# Editing a nanobody against an Enterococcus DUF771 protein

The target was a DUF771 domain-containing protein from Enterococcus.

Target sequence: MTQLIESKISIKIPSNLILIEKAKVLELENQSLIGQTWNAKDVTNRLGGKDIRDWKLVFYKHREEVDIKNGGFVKFPTRKGMPWKFHAKMTAHFIDNHWKEFMETKDRF

Starting nanobody, numbered sequentially along the chain: QLQLVESGGGLVQAGGSMRLSCAASRNIDDYKMGWHRQAPGKQRELVAKILVFEPDYADSVKGRFTISRDNTKNTVYLQMNSLKVEDTAVYYCAALFIPTLQLYWGQGTQVTVSS

Co-folded model of the target and the binder:
């Protein structure tokens, strides 16, 4: 025979802490961009669906600054099939600072 | 400033192969390179382009043509296989200087595919 004892308990959450769902924590971490690596699809989505043919030219134009080999935040593909990789937070900042250039650049080749 | 000189064109039978070369007068590291063509009575059209190593092709030539570049020789190539009569055109080398988007053209080379 199993007996059950029930009691009410109150736990005070310190004012510098909160209780939060694990799913919400993941959502907030994704919004913060901290520790995230972006691929080309993420950059396209960040730019509202702008064509990769156009936005990659901006990164190539600024390659000396942004290439990870020069201390930047973009790992450029070096061979066929190799994906782009971007430091998400730094790339979002770069896009914000160059937004007009991204919107105006068109590959007319 | 940038000069582009095409070579390798000529007469070839349908089903044959031909390789075009484009020699640049200076280093091409900062250039997107490509080939366009103009058939008699038609507008100039893109055939193939390559930014660094990422080739892209017109639908009409996919699987038959291959673009490549050798930056150490300042040269771009177009390997054309399984040639068709409709590939007959003047083929132009093109270069886009990435920092300014300035576009440069070669003089063109005739490719004639006979049946």
């Amino acid at each position: 025979m199993t007996q059950l004892i029930e009691s009410k308990i109150s736990i005070k959450i310190p004012s510098n802490l909160i209780l939060i769902e694990k799913a919400k924590v993941l959502e907030l971490e994704n919004q913060s961009l901290i520790g995230q690596t972006w691929n080309a699809k993420d950059v396209t989505n960040r730019l509202g669906g702008k064509d990769i043919r156009d936005w990659k030219l901006v990164f190539y134009k600024h390659r000396e600054e942004v290439d990870i080999k020069n201390g930047g935040f973009v790992k450029f593909p070096t061979r066929k099939g190799m994906p782009w990789k971007f430091h998400a937070k730094m790339t979002a900042h770069f896009i914000d600072n160059h937004w007009k250039e991204f919107m105006e650049t068109k590959d007319r080749f | 400033q940038l000069q582009l000189v095409e070579s390798g064109g000529g007469l070839v039978q349908a089903g044959g192969s031909m390789r075009l070369s484009c020699a640049a007068s200076r280093n091409i590291d900062d250039y997107k390179m490509g080939w366009h063509r103009q058939a008699p009575g038609k507008q100039r059209e893109l055939v193939a382009k390559i930014l660094v190593f990422e080739p892209d092709y017109a639908d009409s030539v996919k699987g038959r043509f291959t673009i490549s570049r050798d930056n150490t020789k300042n040269t771009v190539y177009l390997q054309m296989n399984s040639l068709k009569v409709e590939d007959t055109a003047v083929y132009y080398c093109a270069a886009l200087f990435i920092p300014t988007l300035q576009l440069y053209w070669g003089q063109g080379t005739q490719v004639t595919v006979s049946s």

All structures and binding effects described here were predicted by computer, not measured.

## L101→N

Replacing the binder's L101, in CDR3, with asparagine lowered predicted affinity. The leucine had only grazed target L57, yet the variant could not be placed on the target with confidence. A hydrophobic side chain may be useful here, though so faint a contact explains little. The starting design remained the incumbent.

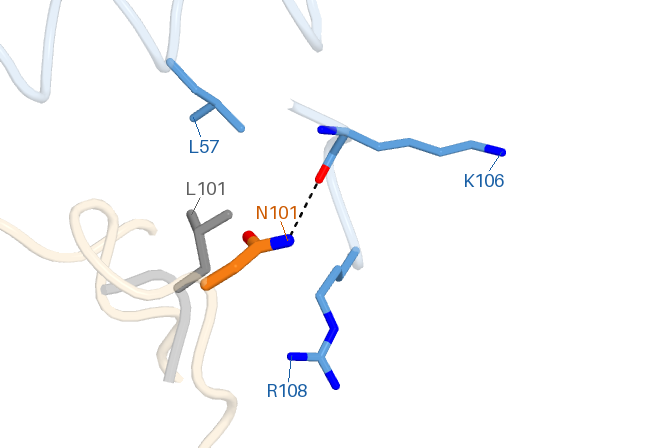
L101→N, with the old side chain in gray, the new one in orange and target L57, K106 and R108 in blue. Only one of the repeated predictions is pictured each time, with dashes for its possible hydrogen bonds; a bond that most other predictions lack is treated as absent in the text.

## L51→Q

The CDR2 edit L51→Q underperformed in silico and was dropped. In the incumbent, the leucine rested against K56, L57 and Y60 on a target helix, while the glutamine design had no reliable binding pose. A polar amide is probably a poor substitute on a surface made of aliphatic chains and an aromatic ring.

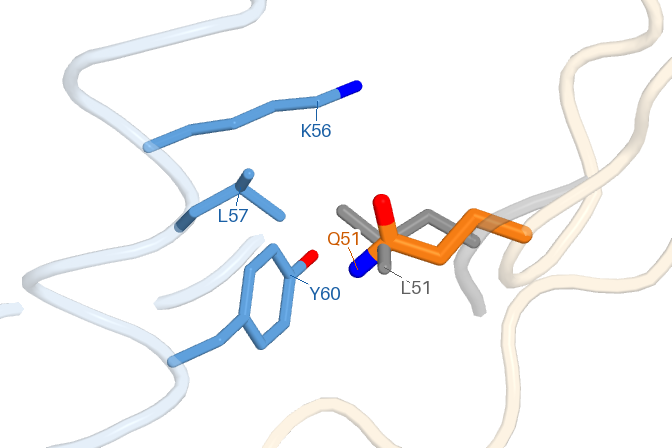
L51→Q beside target K56, L57 and Y60.

## G34→R

With G34→R in CDR1, predicted affinity was much lower, and the incumbent stayed. The glycine had just brushed F109, the target's terminal residue. No convincing complex emerged with arginine, so the cause is uncertain, but its long, charged side chain may claim space that the target's ring needs.

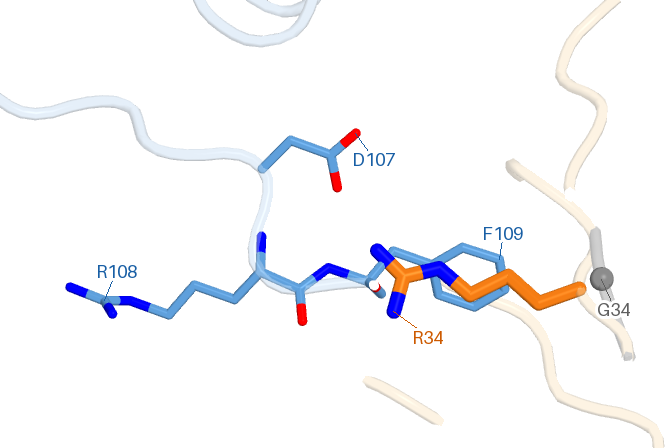
G34→R laid onto the earlier design's pose, with target D107, R108 and F109.

## V52→G

The modelled interface improved greatly with V52→G in CDR2, and this design became the incumbent. Valine had packed against target Y60, which glycine hardly reached. Nearby, the binder's E54 gained packing and a hydrogen bond with target W84, while its F53 lost contact with target P77. Removing the side chain, or freeing the backbone, may have let the loop settle into a better position.

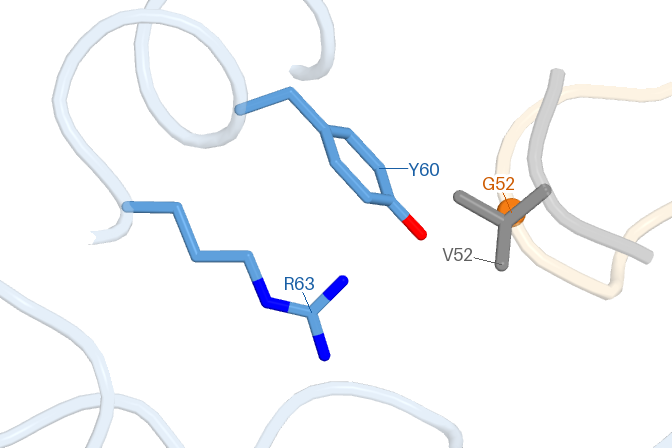
V52→G near target Y60 and R63.

## A94→F

In CDR3, A94→F was computed to be strongly unfavorable and was discarded. Both side chains touched target F109, but with phenylalanine present, the binder's L46 and L96 no longer did. Its K32 and K49 gained hydrogen bonds to the F109 backbone, and K49 was no longer close to the like charge of target R53. Those apparent benefits seem to have mattered less than the disturbed packing around the target's ring.

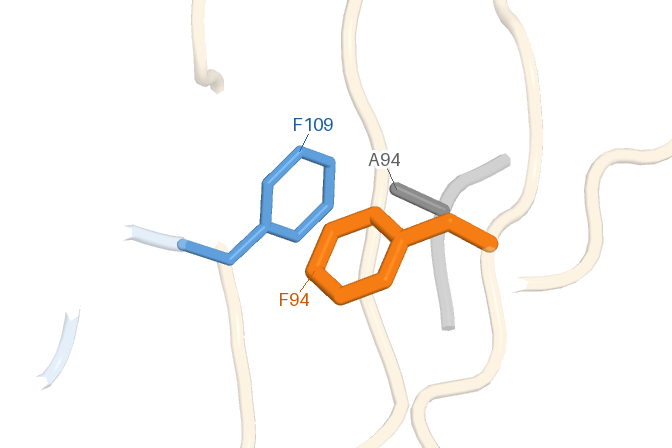
A94→F and target F109.

## F53→V

Predicted affinity increased when F53 in CDR2 became valine. The phenylalanine had lain against T78 and R79 in a target loop, and valine kept those contacts while adding P77. A compact side chain plausibly fits this loop more closely than a broad ring does. The new incumbent carried V52→G + F53→V.

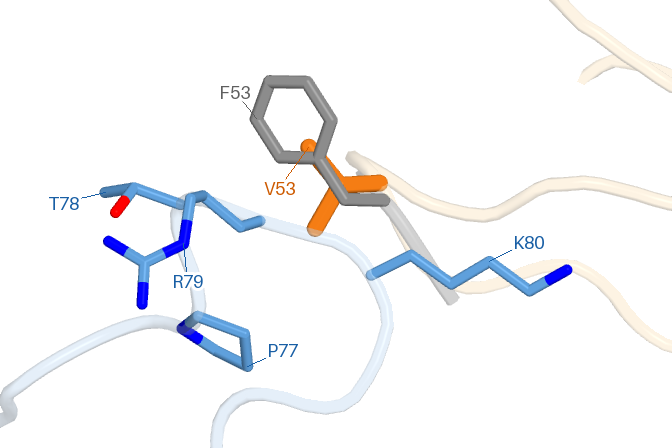
F53→V alongside target P77, T78, R79 and K80.

## I98→M

Swapping I98 in CDR3 for methionine made the modelled interface deteriorate sharply, so isoleucine stayed. It had contacted L57, Y60 and K61 on the target helix, and methionine kept all but K61. Elsewhere, binder L51 lost target L57 and binder L46 lost target F109, although the like-charge pairing of binder K49 and target R53 also disappeared. The flexible, unbranched chain may support the surrounding packing less well.

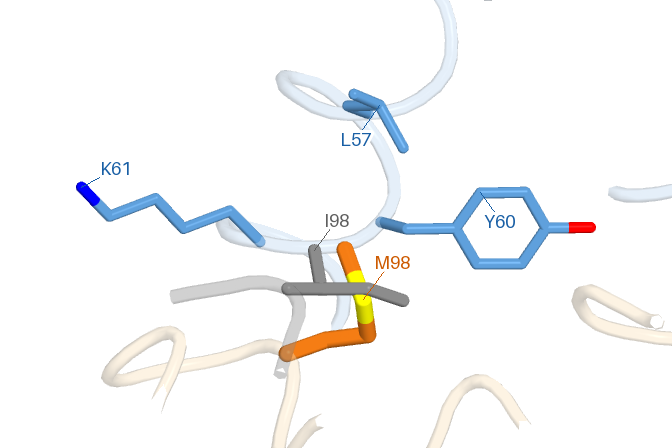
I98→M with target L57, Y60 and K61.

## G34→F

The CDR1 edit G34→F underperformed the incumbent by a wide margin in silico and was set aside. Where glycine had lightly touched target F109, phenylalanine left the design without a dependable pose. Pairing aromatic rings can be attractive, but it requires room, which this position probably lacks.

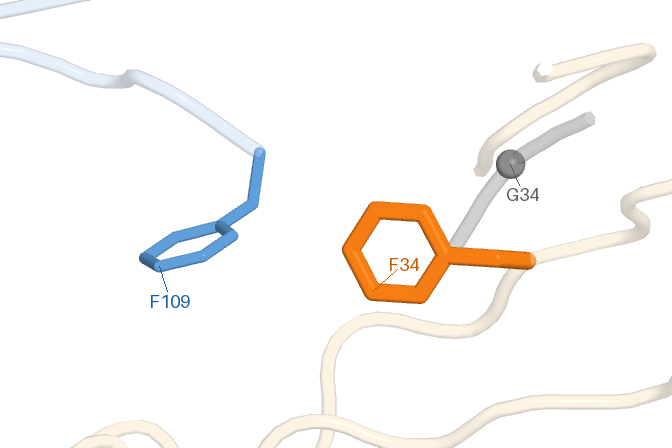
G34→F next to target F109.

## L51→W

Tryptophan in place of L51 in CDR2 gave far lower predicted affinity and was not kept. Leucine had spanned target K56, L57 and Y60, whereas the larger ring engaged only Y60. The binder's E54 also lost its packing against target P77 and W84, and its L96 lost target L57. Together with the glutamine result, this suggests that both shape and hydrophobicity matter here.

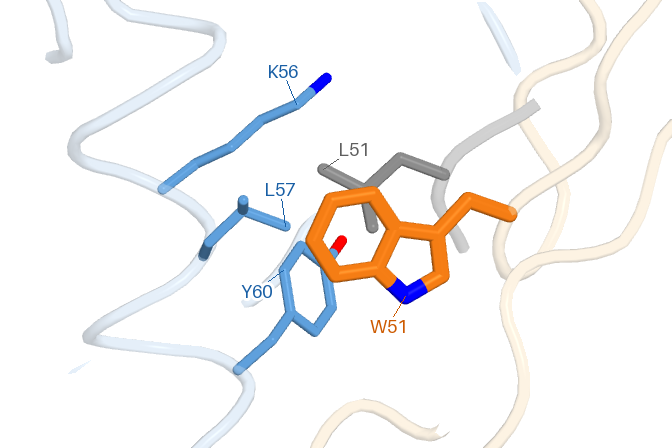
L51→W facing target K56, L57 and Y60.

## L101→D

Predicted affinity decreased with L101→D in CDR3, leaving the incumbent in place. Leucine had skimmed target L57, T105 and K106, while aspartate formed a salt bridge with target K61. Meanwhile, binder H36 and L46 came away from target F109, and binder L51 from target K56. The new charge pair apparently did not repay that packing and the cost of stripping water from a carboxylate.

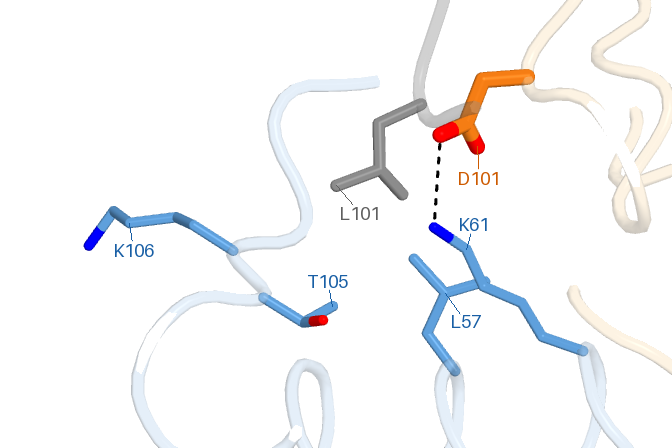
L101→D among target L57, K61, T105 and K106.

## G34→D

Aspartate at CDR1 position 34 was computed to be highly unfavorable, and glycine was retained. The new side chain pressed against target F109, which glycine had scarcely touched, but the binder's L96 lost its own contact with that ring. Positive, aromatic and negative replacements had now all fared badly, which points to limited space more than to any particular chemistry.

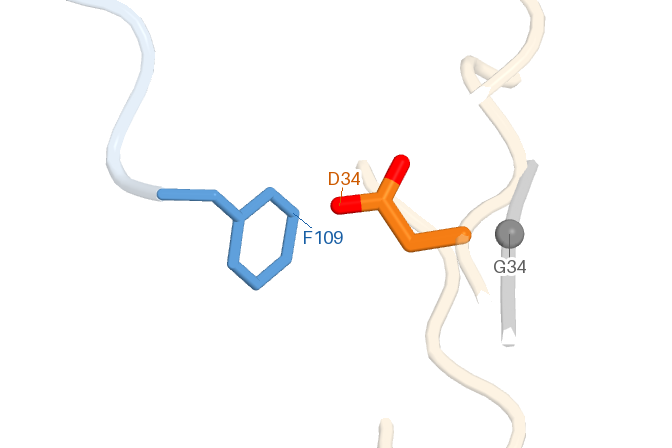
G34→D beside target F109.

## L96→I

The modelled interface deteriorated with L96→I in CDR3, and the edit was dropped. Leucine had reached both L57 and F109 on the target, but isoleucine met only F109. The two side chains are isomers, so the difference is likely one of shape: branching closer to the backbone may fit this space less well.

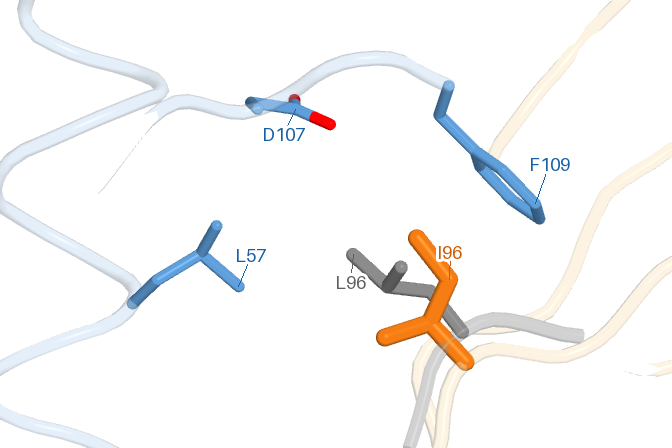
L96→I with target L57, D107 and F109.

## K32→M

In CDR1, K32→M outperformed the incumbent in silico. Methionine kept the lysine's packing against target F109 but gave up its salt bridge with target D107, and binder L96 lost contact with target L57. These contacts alone do not explain the gain, though an uncharged chain may be easier to bury beside an aromatic ring. The incumbent now carried K32→M + V52→G + F53→V.

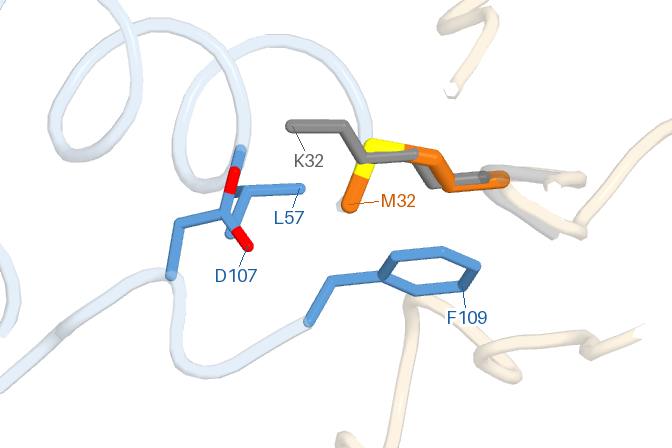
K32→M near target L57, D107 and F109.

## I98→L

Changing I98 in CDR3 to leucine left predicted affinity about the same, so the incumbent stood. Isoleucine had touched target Y60 and K61. Leucine kept only Y60, and binder E54 lost target P77. Since both leucine and methionine gave up K61, that loss alone is unlikely to explain the methionine result. A branched hydrophobic side chain may be what counts.

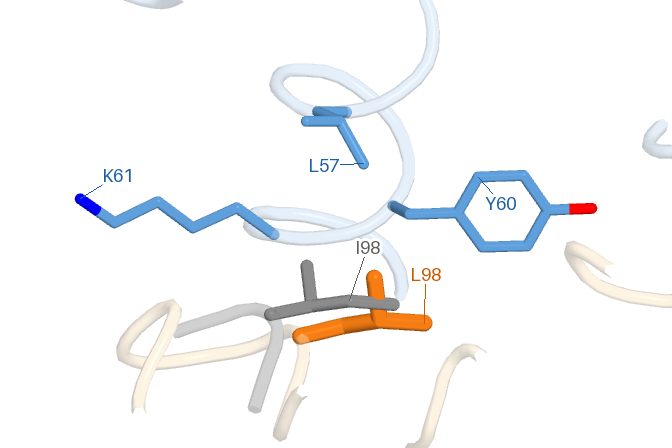
I98→L alongside target L57, Y60 and K61.

## P99→Q

The CDR3 edit P99→Q was computed to be roughly neutral and was not carried forward. Proline had made only glancing contact with target K61, whereas glutamine formed a hydrogen bond to that residue's backbone. Such a bond may bring little net benefit when it merely replaces bonds to water.

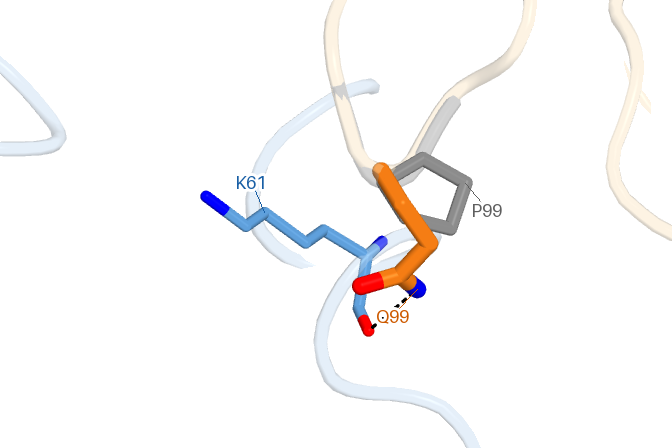
P99→Q and target K61.

## A95→L

Predicted affinity was lower with A95→L in CDR3, so alanine stayed. Neither residue made more than marginal contact with target F109. The changes came elsewhere: binder D30 gained a salt bridge with target R63, binder M32 met target D107, and binder L51 lost target L57. The added bulk may have shifted the loops, but the contacts offer no clear cause.

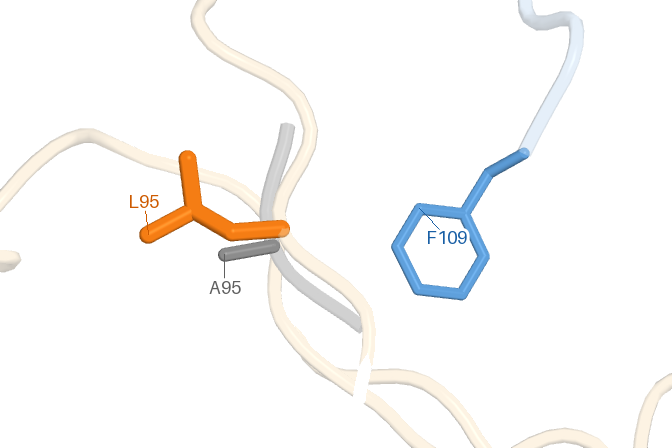
A95→L near target F109.

## G52→I

With isoleucine replacing G52 in CDR2, predicted affinity decreased steeply, and the incumbent held. Isoleucine packed against target Y60, which glycine had only grazed, and no other contact changed. The contacts therefore leave the result unexplained. One possibility is that a β-branched residue resists the backbone shape this loop prefers.

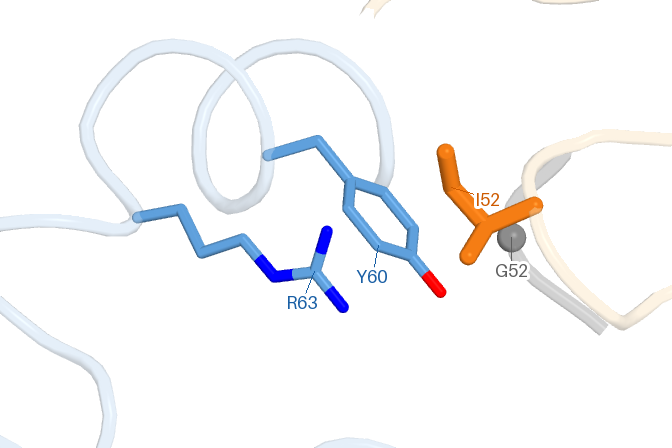
G52→I with target Y60 and R63.

## G52→V

G52→V, which restored the starting residue in CDR2, underperformed heavily in silico and was not adopted. Valine turned a faint touch on target Y60 back into full packing, but binder E54 lost its packing against target P77 and W84, along with its hydrogen bond to W84. This largely mirrored V52→G and, like the isoleucine result, suggests that the loop benefits from glycine's small size or flexibility.

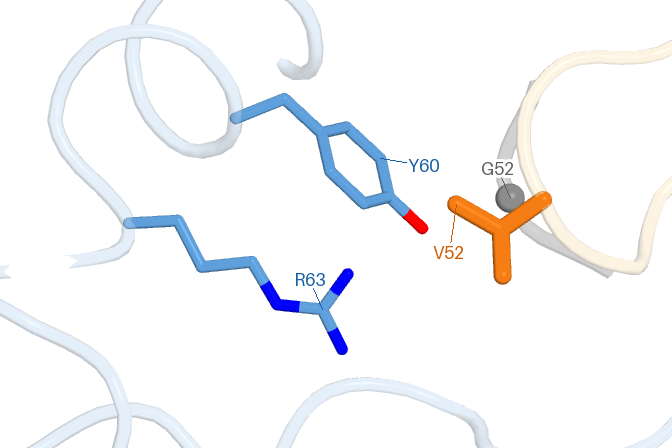
G52→V beside target Y60 and R63.

## K32→M + V52→G + F53→V

The best design in the series combined K32→M + V52→G + F53→V. Its predicted affinity was far higher than that of the starting nanobody, and its interface was modelled with confidence.

Final sequence: QLQLVESGGGLVQAGGSMRLSCAASRNIDDYMMGWHRQAPGKQRELVAKILGVEPDYADSVKGRFTISRDNTKNTVYLQMNSLKVEDTAVYYCAALFIPTLQLYWGQGTQVTVSS

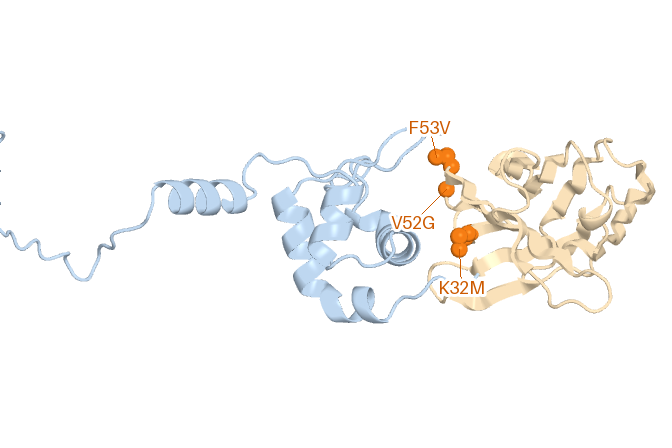
The whole final complex, with the target in pale blue, the binder in pale orange and the side chains that differ from the start as orange spheres.

## What this target wants from a binder

The predictions favor a snug, largely nonpolar pocket for target F109, lined by the binder's M32, H36, L46, K49, A94, L96 and L103. Methionine was preferred to lysine at 32, and leucine to isoleucine at 96. The binder's G34, A94 and A95 are best left small, since every enlargement tried there lowered predicted affinity.

Along the target helix, the models favor medium-sized, branched hydrophobic residues: binder L51 against K56, L57 and Y60, and isoleucine or leucine at binder position 98 against Y60. At position 101, leucine did better than either polar replacement.

In CDR2, the preferred pattern is glycine at 52 followed by a compact valine against target P77, T78 and R79. Charged binder residues complete the modelled interface, although none of these was varied: K49 pairs with target D107, D56 with target R53, and E54 with target K56 while also hydrogen-bonding to W84.

The predictions argue against crowding the F109 pocket, putting a polar or oversized residue at binder position 51, using valine or isoleucine at 52 or methionine at 98, and trading established packing for an extra salt bridge.